The target was a metallopeptidase family protein from Bacillota.

Target sequence: MTFDAFADAADQLAEQIPPELLEGLNGGIQVSREERRNPGDPPDVRILGEYVTDPYLGAQILLYHGSFRRLFATEPEEVWLEELATTLRHELRHHMENRAGLEDLDREDVEELRRLWEEWVEASGGEA

Starting binder sequence: RKESRAVPVIDPDGERRFRYVDDDAELDREFDALLDFWDEAVAAGSASREQLVRIVLLFARER

Backbone model:
Amino acid sequence: MTFDAFADAADQLAEQIPPELLEGLNGGIQVSREERRNPGDPPDVRILGEYVTDPYLGAQILLYHGSFRRLFATEPEEVWLEELATTLRHELRHHMENRAGLEDLDREDVEELRRLWEEWVEASGGEA
Amino acid sequence: RKESRAVPVIDPDGERRFRYVDDDAELDREFDALLDFWDEAVAAGSASREQLVRIVLLFARER
């Protein structure tokens, strides 16, 4: 998948995210040509995406086309799209974790909402 | 603070393998299921978007 196709796919996946979940992500979802590595990681590890926070610039999600190309260059497009969706949702979960640390939740509302969630899980068979 | 999704490219013995570096796969699957619940609840009118944001925040806080 080319960088331009990767960027288009990332935009399409981002449009499927409910905008209420993107609150506070003022740096948005960005794609990079970079092949990303941490110097302290094993040499065969690549970073597919990052959730980055800054006190002044806010939060952003970065998706690394160079790392995807390293891992998936010979794979069909559907494999790229599946892994891109997984990576984006992984970083979105970190954004929600960050927001949850900043918000007060009313205990009574939380208990009712948890019941609704648990009922849905049971009714649907409990799997993704 | 940075939190990242990382996977191996080639294992130490030179065989190419795809492995996830952390154990978050189950949490990611549960999060995906929660997003599917969101879509169904909005379509059915069974919860407000504010309630759904709070369910997602509850999931994130408890994990």
């Amino acid at each position: 998948m080319t960088f331009d196709a990767f960027a288009d796919a990332a935009d399409q996946l981002a449009e499927q995210i409910p905008p209420e979940l993107l609150e506070g992500l003022n740096g948005g979802i960005q794609v990079s040509r970079e092949e990303r590595r941490n110097p302290g990681d094993p040499p065969d590890v690549r970073i597919l995406g990052e959730y980055v926070t800054d006190p002044y610039l806010g939060a952003q999600i970065l998706l690394y086309h160079g790392s995807f190309r390293r891992l998936f260059a010979t794979e069909p497009e559907e494999v790229w799209l599946e892994e891109l969706a997984t990576t984006l949702r992984h970083e979105l979960r970190h954004h929600m974790e960050n927001r949850a640390g900043l918000e007060d939740l009313d205990r009574e509302d939380v208990e009712e909402l948890r019941r609704l969630w648990e009922e849905w899980v049971e009714a649907s068979g409990g799997e993704a | 603070r940075k939190e990242s999704r990382a996977v191996p490219v080639i294992d130490p013995d030179g065989e190419r393998r795809f492995r996830y570096v952390d154990d978050d796969a189950e949490l990611d699957r549960e999060f995906d299921a929660l997003l599917d619940f969101w879509d169904e609840a909005v379509a059915a009118g069974s919860a407000s978007r504010e309630q759904l944001v709070r369910i997602v925040l509850l999931f994130a806080r408890e994990r």

All structures and binding effects described here were computed, so however reasonable they seem, they remain predictions without measurement.

The first mutant changed the binder's E to Q at position 3, Q to E at 51 and V to T at 53. It was predicted to improve binding greatly and became the working design. In the first strand, E3 had only grazed target G49, E50 and Y51, whereas Q3 hydrogen-bonded to N38 and E50 and lay against I47. Removing a negative charge beside E50 probably helped, although the substitutions were not separated. In the second helix, E51 settled against target L113, while T53 loosened the contact with E20.

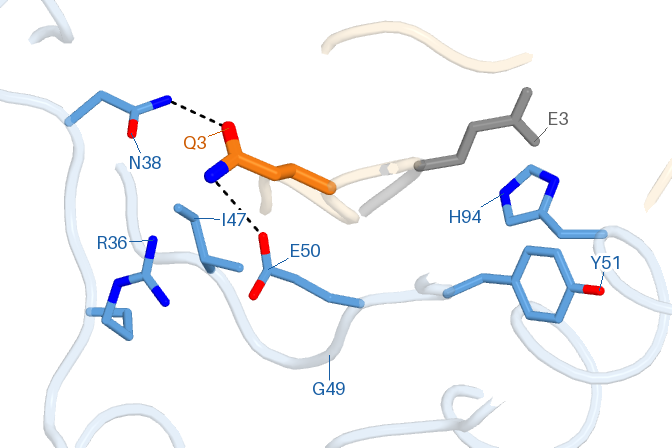
E to Q at position 3 near target N38, I47 and E50, with the old side chain gray, the new one orange and target residues blue. These views use one predicted model apiece and draw its polar contacts as dashes; only those that persist from model to model count as bonds in the text.

Changing R to I at position 16, R to H at 49 and V to D at 56 was computed to be highly unfavorable. No reliable bound arrangement emerged. In the working design, R16 had hydrogen-bonded to the backbone of target L71, R49 had paired with target E20, and V56 had rested on target L21 and M96. A carboxylate in that last, nonpolar site would plausibly be costly.

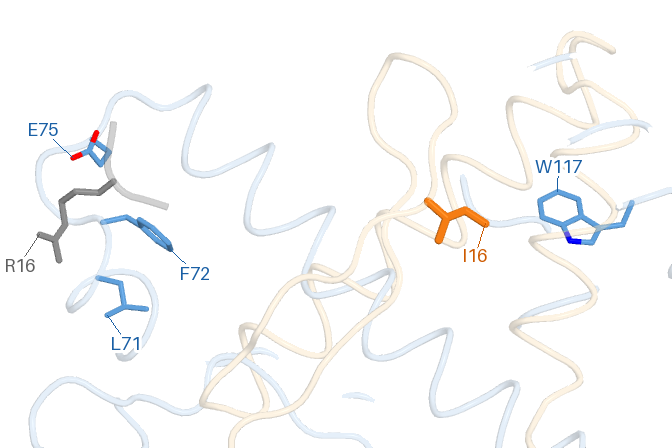
R to I at position 16, overlaid on the earlier design's pose, near target L71, F72 and E75.

A mutant with P to V at position 8 was inferior by the score. This first-strand proline had touched target D44 and L71, and valine kept only L71. Binder Y20 gained hydrogen bonds to target T87, but binder R17 lost its salt bridges to E82 and E83. Proline's rigidity may have helped position the strands.

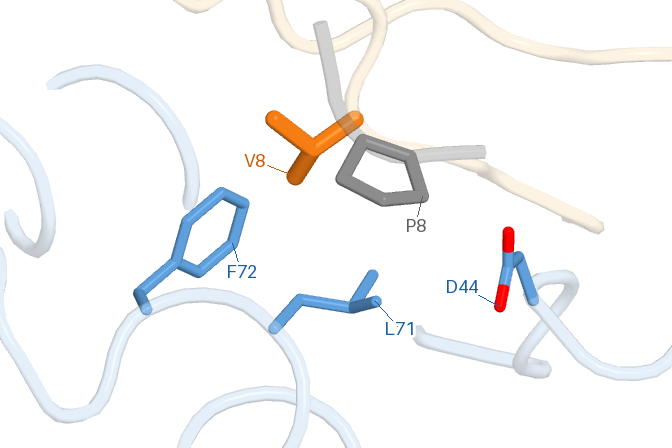
P to V at position 8, beside target D44 and L71.

Substituting K to E at position 2, F to Y at 18 and V to F at 21 was predicted to impair binding. E2 preserved the backbone pairing with target Y51, and F21 added contact with target P42. In the second strand, F18 had nestled among target L48, F72, E83 and T86. Tyrosine kept only F72 of these and hydrogen-bonded to E75 and the L71 backbone, suggesting that its hydroxyl drew the ring out of place.

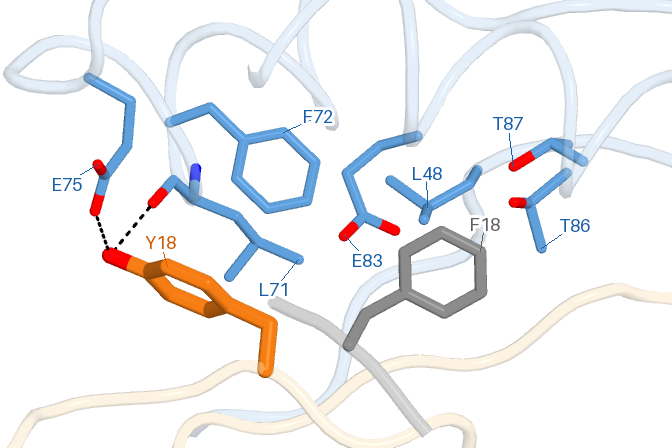
F to Y at position 18, among target L48, L71, F72 and E75.

D to Q at position 28, F to Y at 31 and F to V at 37, all in the first helix, were predicted to destabilize the complex severely. Q28 reduced a salt bridge with target R93 to a hydrogen bond. Y31 retained target R93 and M96 but lost R89 and L92. The smaller V37 no longer reached target L116, and nearby binder E40 let go of W120. Any of these losses could have contributed.

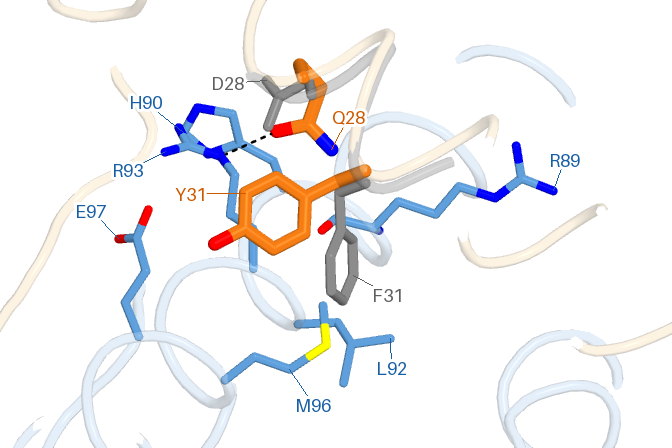
F to Y at position 31 and D to Q at 28, facing target R89, H90, L92 and R93.

On its own, Q to R at position 3 was computed to be unfavorable. Arginine kept the hydrogen bond to target N38 and formed a salt bridge with E50, but it also approached the positive R36. With opposite charges flanking this site, a neutral amide apparently fitted better than either an acid or a base.

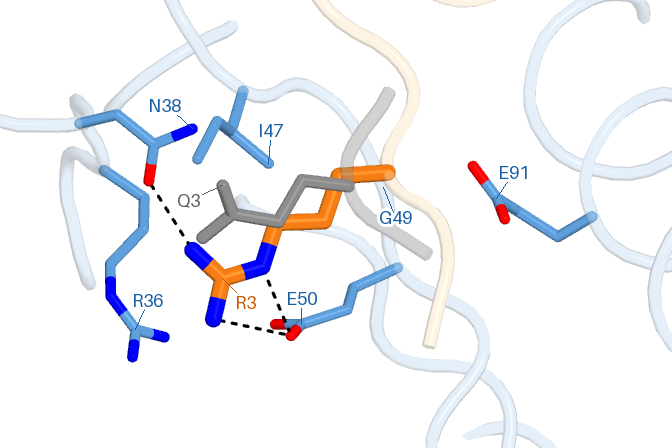
Q to R at position 3, near target R36, N38 and E50.

Reversing the terminal charge, R to E at position 1, was predicted to impair binding. R1 had lain against target E50 and V52 and formed a salt bridge with E50, while glutamate merely brushed V52. Here the attraction to E50 seemed worth the proximity to target R36.

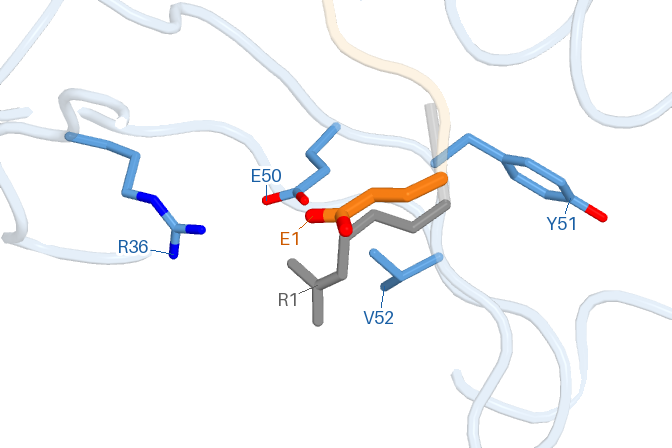
R to E at position 1, near target R36, E50 and V52.

The mutant carrying L to I at position 27, F to Y at 31 and E to R at 62 was inferior by the score. I27 still touched target R93, but Y31 lost target R89 and M96, again covering less than phenylalanine. Near the end of the second helix, R62 gave up the salt bridge to target R114 and found no lasting partner, as might be expected of a base facing a base.

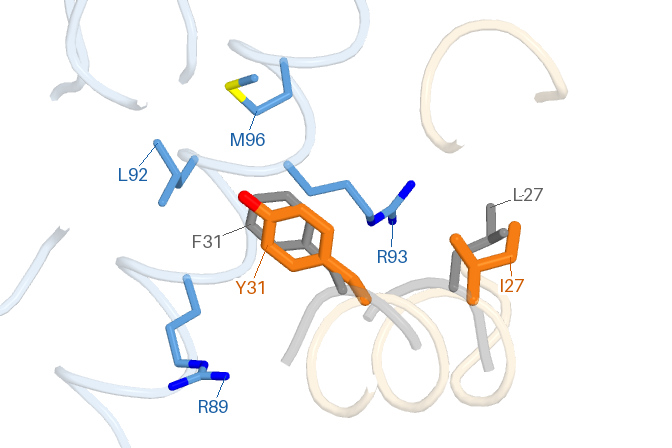
F to Y at position 31 and L to I at 27, near target L92, R93 and M96.

Combining Q to R at position 3, A to F at 60 and E to L at 62 was predicted to impair binding sharply. R3, already unfavorable alone, again neared target R36. F60 added target R93 to alanine's contacts with M96 and E97, but uncharged L62 could not pair with target R114. The share due to each substitution remained uncertain.

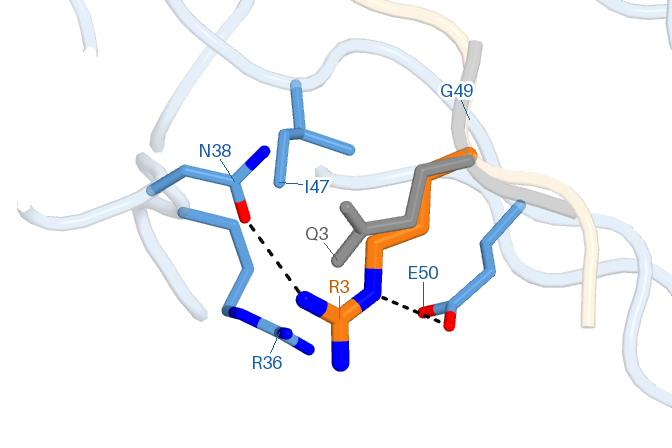
Q to R at position 3, with target R36, N38, I47 and E50.

S to W at position 4, R to Y at 16 and Y to T at 20 were together computed to be unfavorable. W4 maintained backbone pairing with target L48 and G49, but exchanged serine's hydrogen bonds to H90 and E91 for bulkier nonpolar contact. Y16 lost the hydrogen bond to the target's L71 backbone, and the short T20 no longer reached H90. Added bulk seemed a poor replacement for these specific interactions.

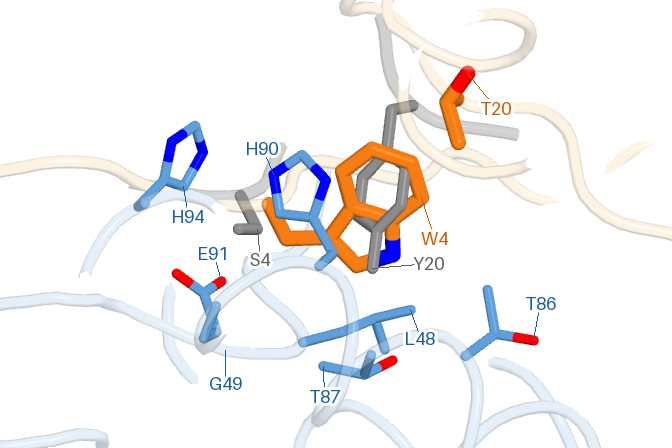
S to W at position 4 and Y to T at 20, around target T87, H90 and E91.

F to W at position 59 was predicted to stabilize the complex and was carried into the working design. Both rings, projecting from the second helix, lay against target R93. The larger indole may have offered a better surface for arginine, though the contacts alone did not explain the gain. Binder L57 and L58 actually lost touch with target E103 and R114, respectively.

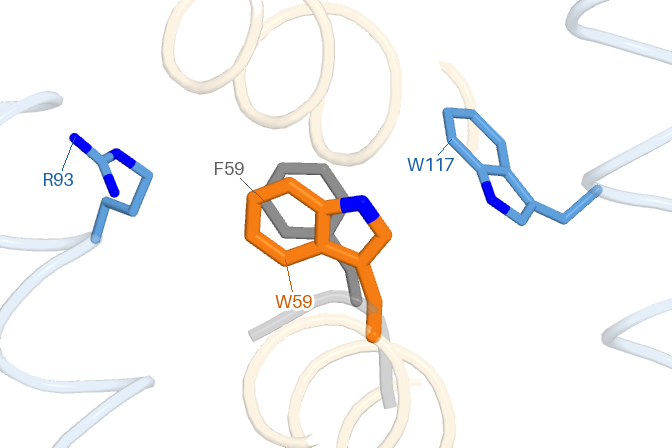
F to W at position 59, near target R93 and W117.

Against this tryptophan-bearing design, R to Y at position 5, R to H at 49 and L to W at 57 proved far inferior by the score. Y5 found target N38, V45 and I47 but surrendered a salt bridge to D41. H49 kept a hydrogen bond to target E20 without the ion pair. W57 gained target E103 and lost M96, perhaps because it was too large for leucine's place.

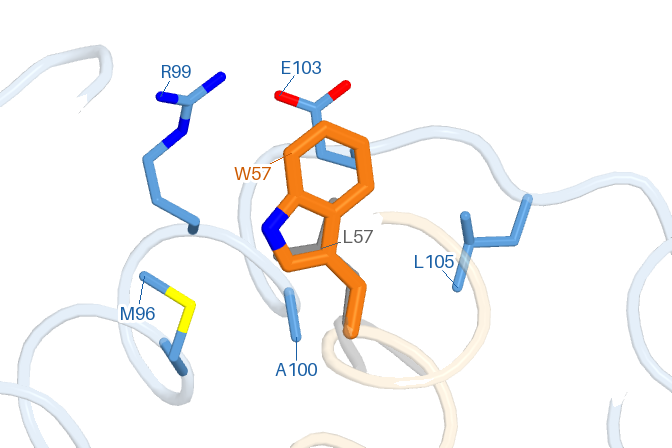
L to W at position 57, among target M96, R99, A100, E103 and L105.

A large destabilization was predicted for L to W at position 27, L to F at 35 and L to A at 57. This mutant could not be placed reliably on the target. The leucines had contacted target R93, R89 and the patch from M96 to L105, respectively. Crowding at the first two sites or a cavity at the third were possible explanations.

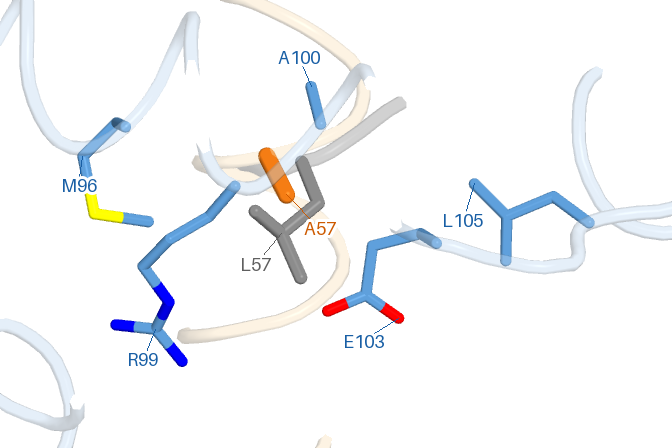
L to A at position 57, near target M96, A100 and L105.

K to W at position 2, R to Y at 17 and F to M at 18 were predicted to impair binding. W2 kept the backbone pairing with target Y51, and M18 held much of phenylalanine's site, trading target T86 for L71. The clearest loss was at position 17, where tyrosine only skimmed target E83 and could not reproduce the salt bridges to E82 and E83.

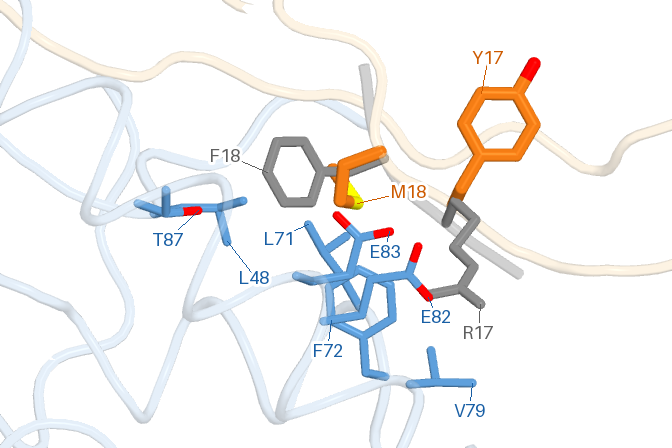
F to M at position 18 and R to Y at 17, near target F72, E82 and E83.

The mutant with Q to R at position 3, F to Y at 18 and L to F at 58 was computed to be unfavorable. R3 lost the hydrogen bonds to target N38 and E50, and Y18 made no persistent target contact. F58 kept target V110 but exchanged L105 and R107 for R114. The weakened strand contacts offered a likely explanation.

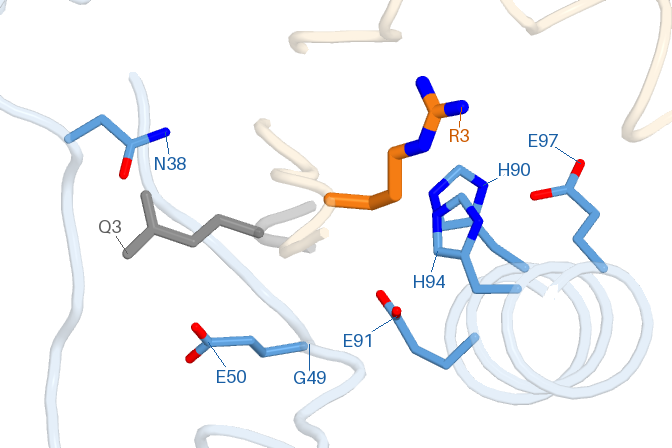
Q to R at position 3, near target N38, G49 and E50.

A to V at position 6, W to F at 38 and R to A at 61 gave a mutant superior by the score, and all were kept. V6 retained backbone pairing with target R46 and contact with L48, and its branched side chain may have suited the strand. F38 stayed against target P18 and L21 while leaving E20. A61 sacrificed a hydrogen bond to the target's L105 backbone but removed a positive charge near R107, which binder E62 now contacted. Relief of repulsion was plausible, though no substitution was tested alone.

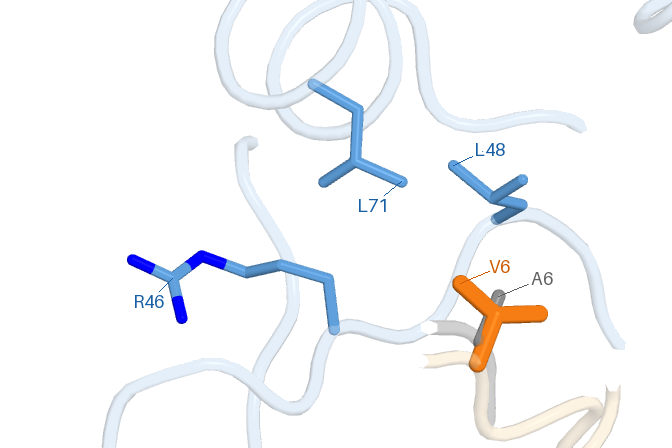
A to V at position 6, beside target R46 and L48.

This mutant was the best overall, with a confidently modelled interface and far better predicted binding than the start. It carried Q3, V6, F38, E51, T53, W59 and A61.

Final binder sequence: RKQSRVVPVIDPDGERRFRYVDDDAELDREFDALLDFFDEAVAAGSASREELTRIVLLWAAER

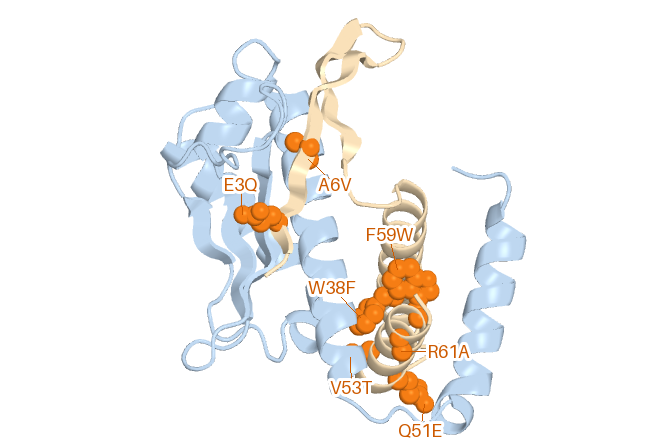
The final complex, with the target pale blue, the binder pale orange and side chains differing from the start as orange spheres.

The predictions favored a binder whose first strand paired with the target backbone from R46 to Y51, with arginine at position 1, a neutral amide at 3, a small hydrogen-bonding residue at 4 and proline at 8. Nonpolar contact came from phenylalanines at binder positions 18, 31 and 37, aliphatic residues at 56 and 57, and tryptophan at 59 against target R93. Charges were best matched locally, with binder R5, R17 and R49 facing target D41, E82/E83 and E20, and binder D28 and E62 facing target R93 and R107/R114.

The predictions argued against arginine at position 3, glutamate at 1 and valine at 8. Less certainly, since these changes came in combinations, they discouraged tyrosine at 18 or 31, a charge at 56, a much larger or smaller residue at 57, and trading established salt bridges for bulk.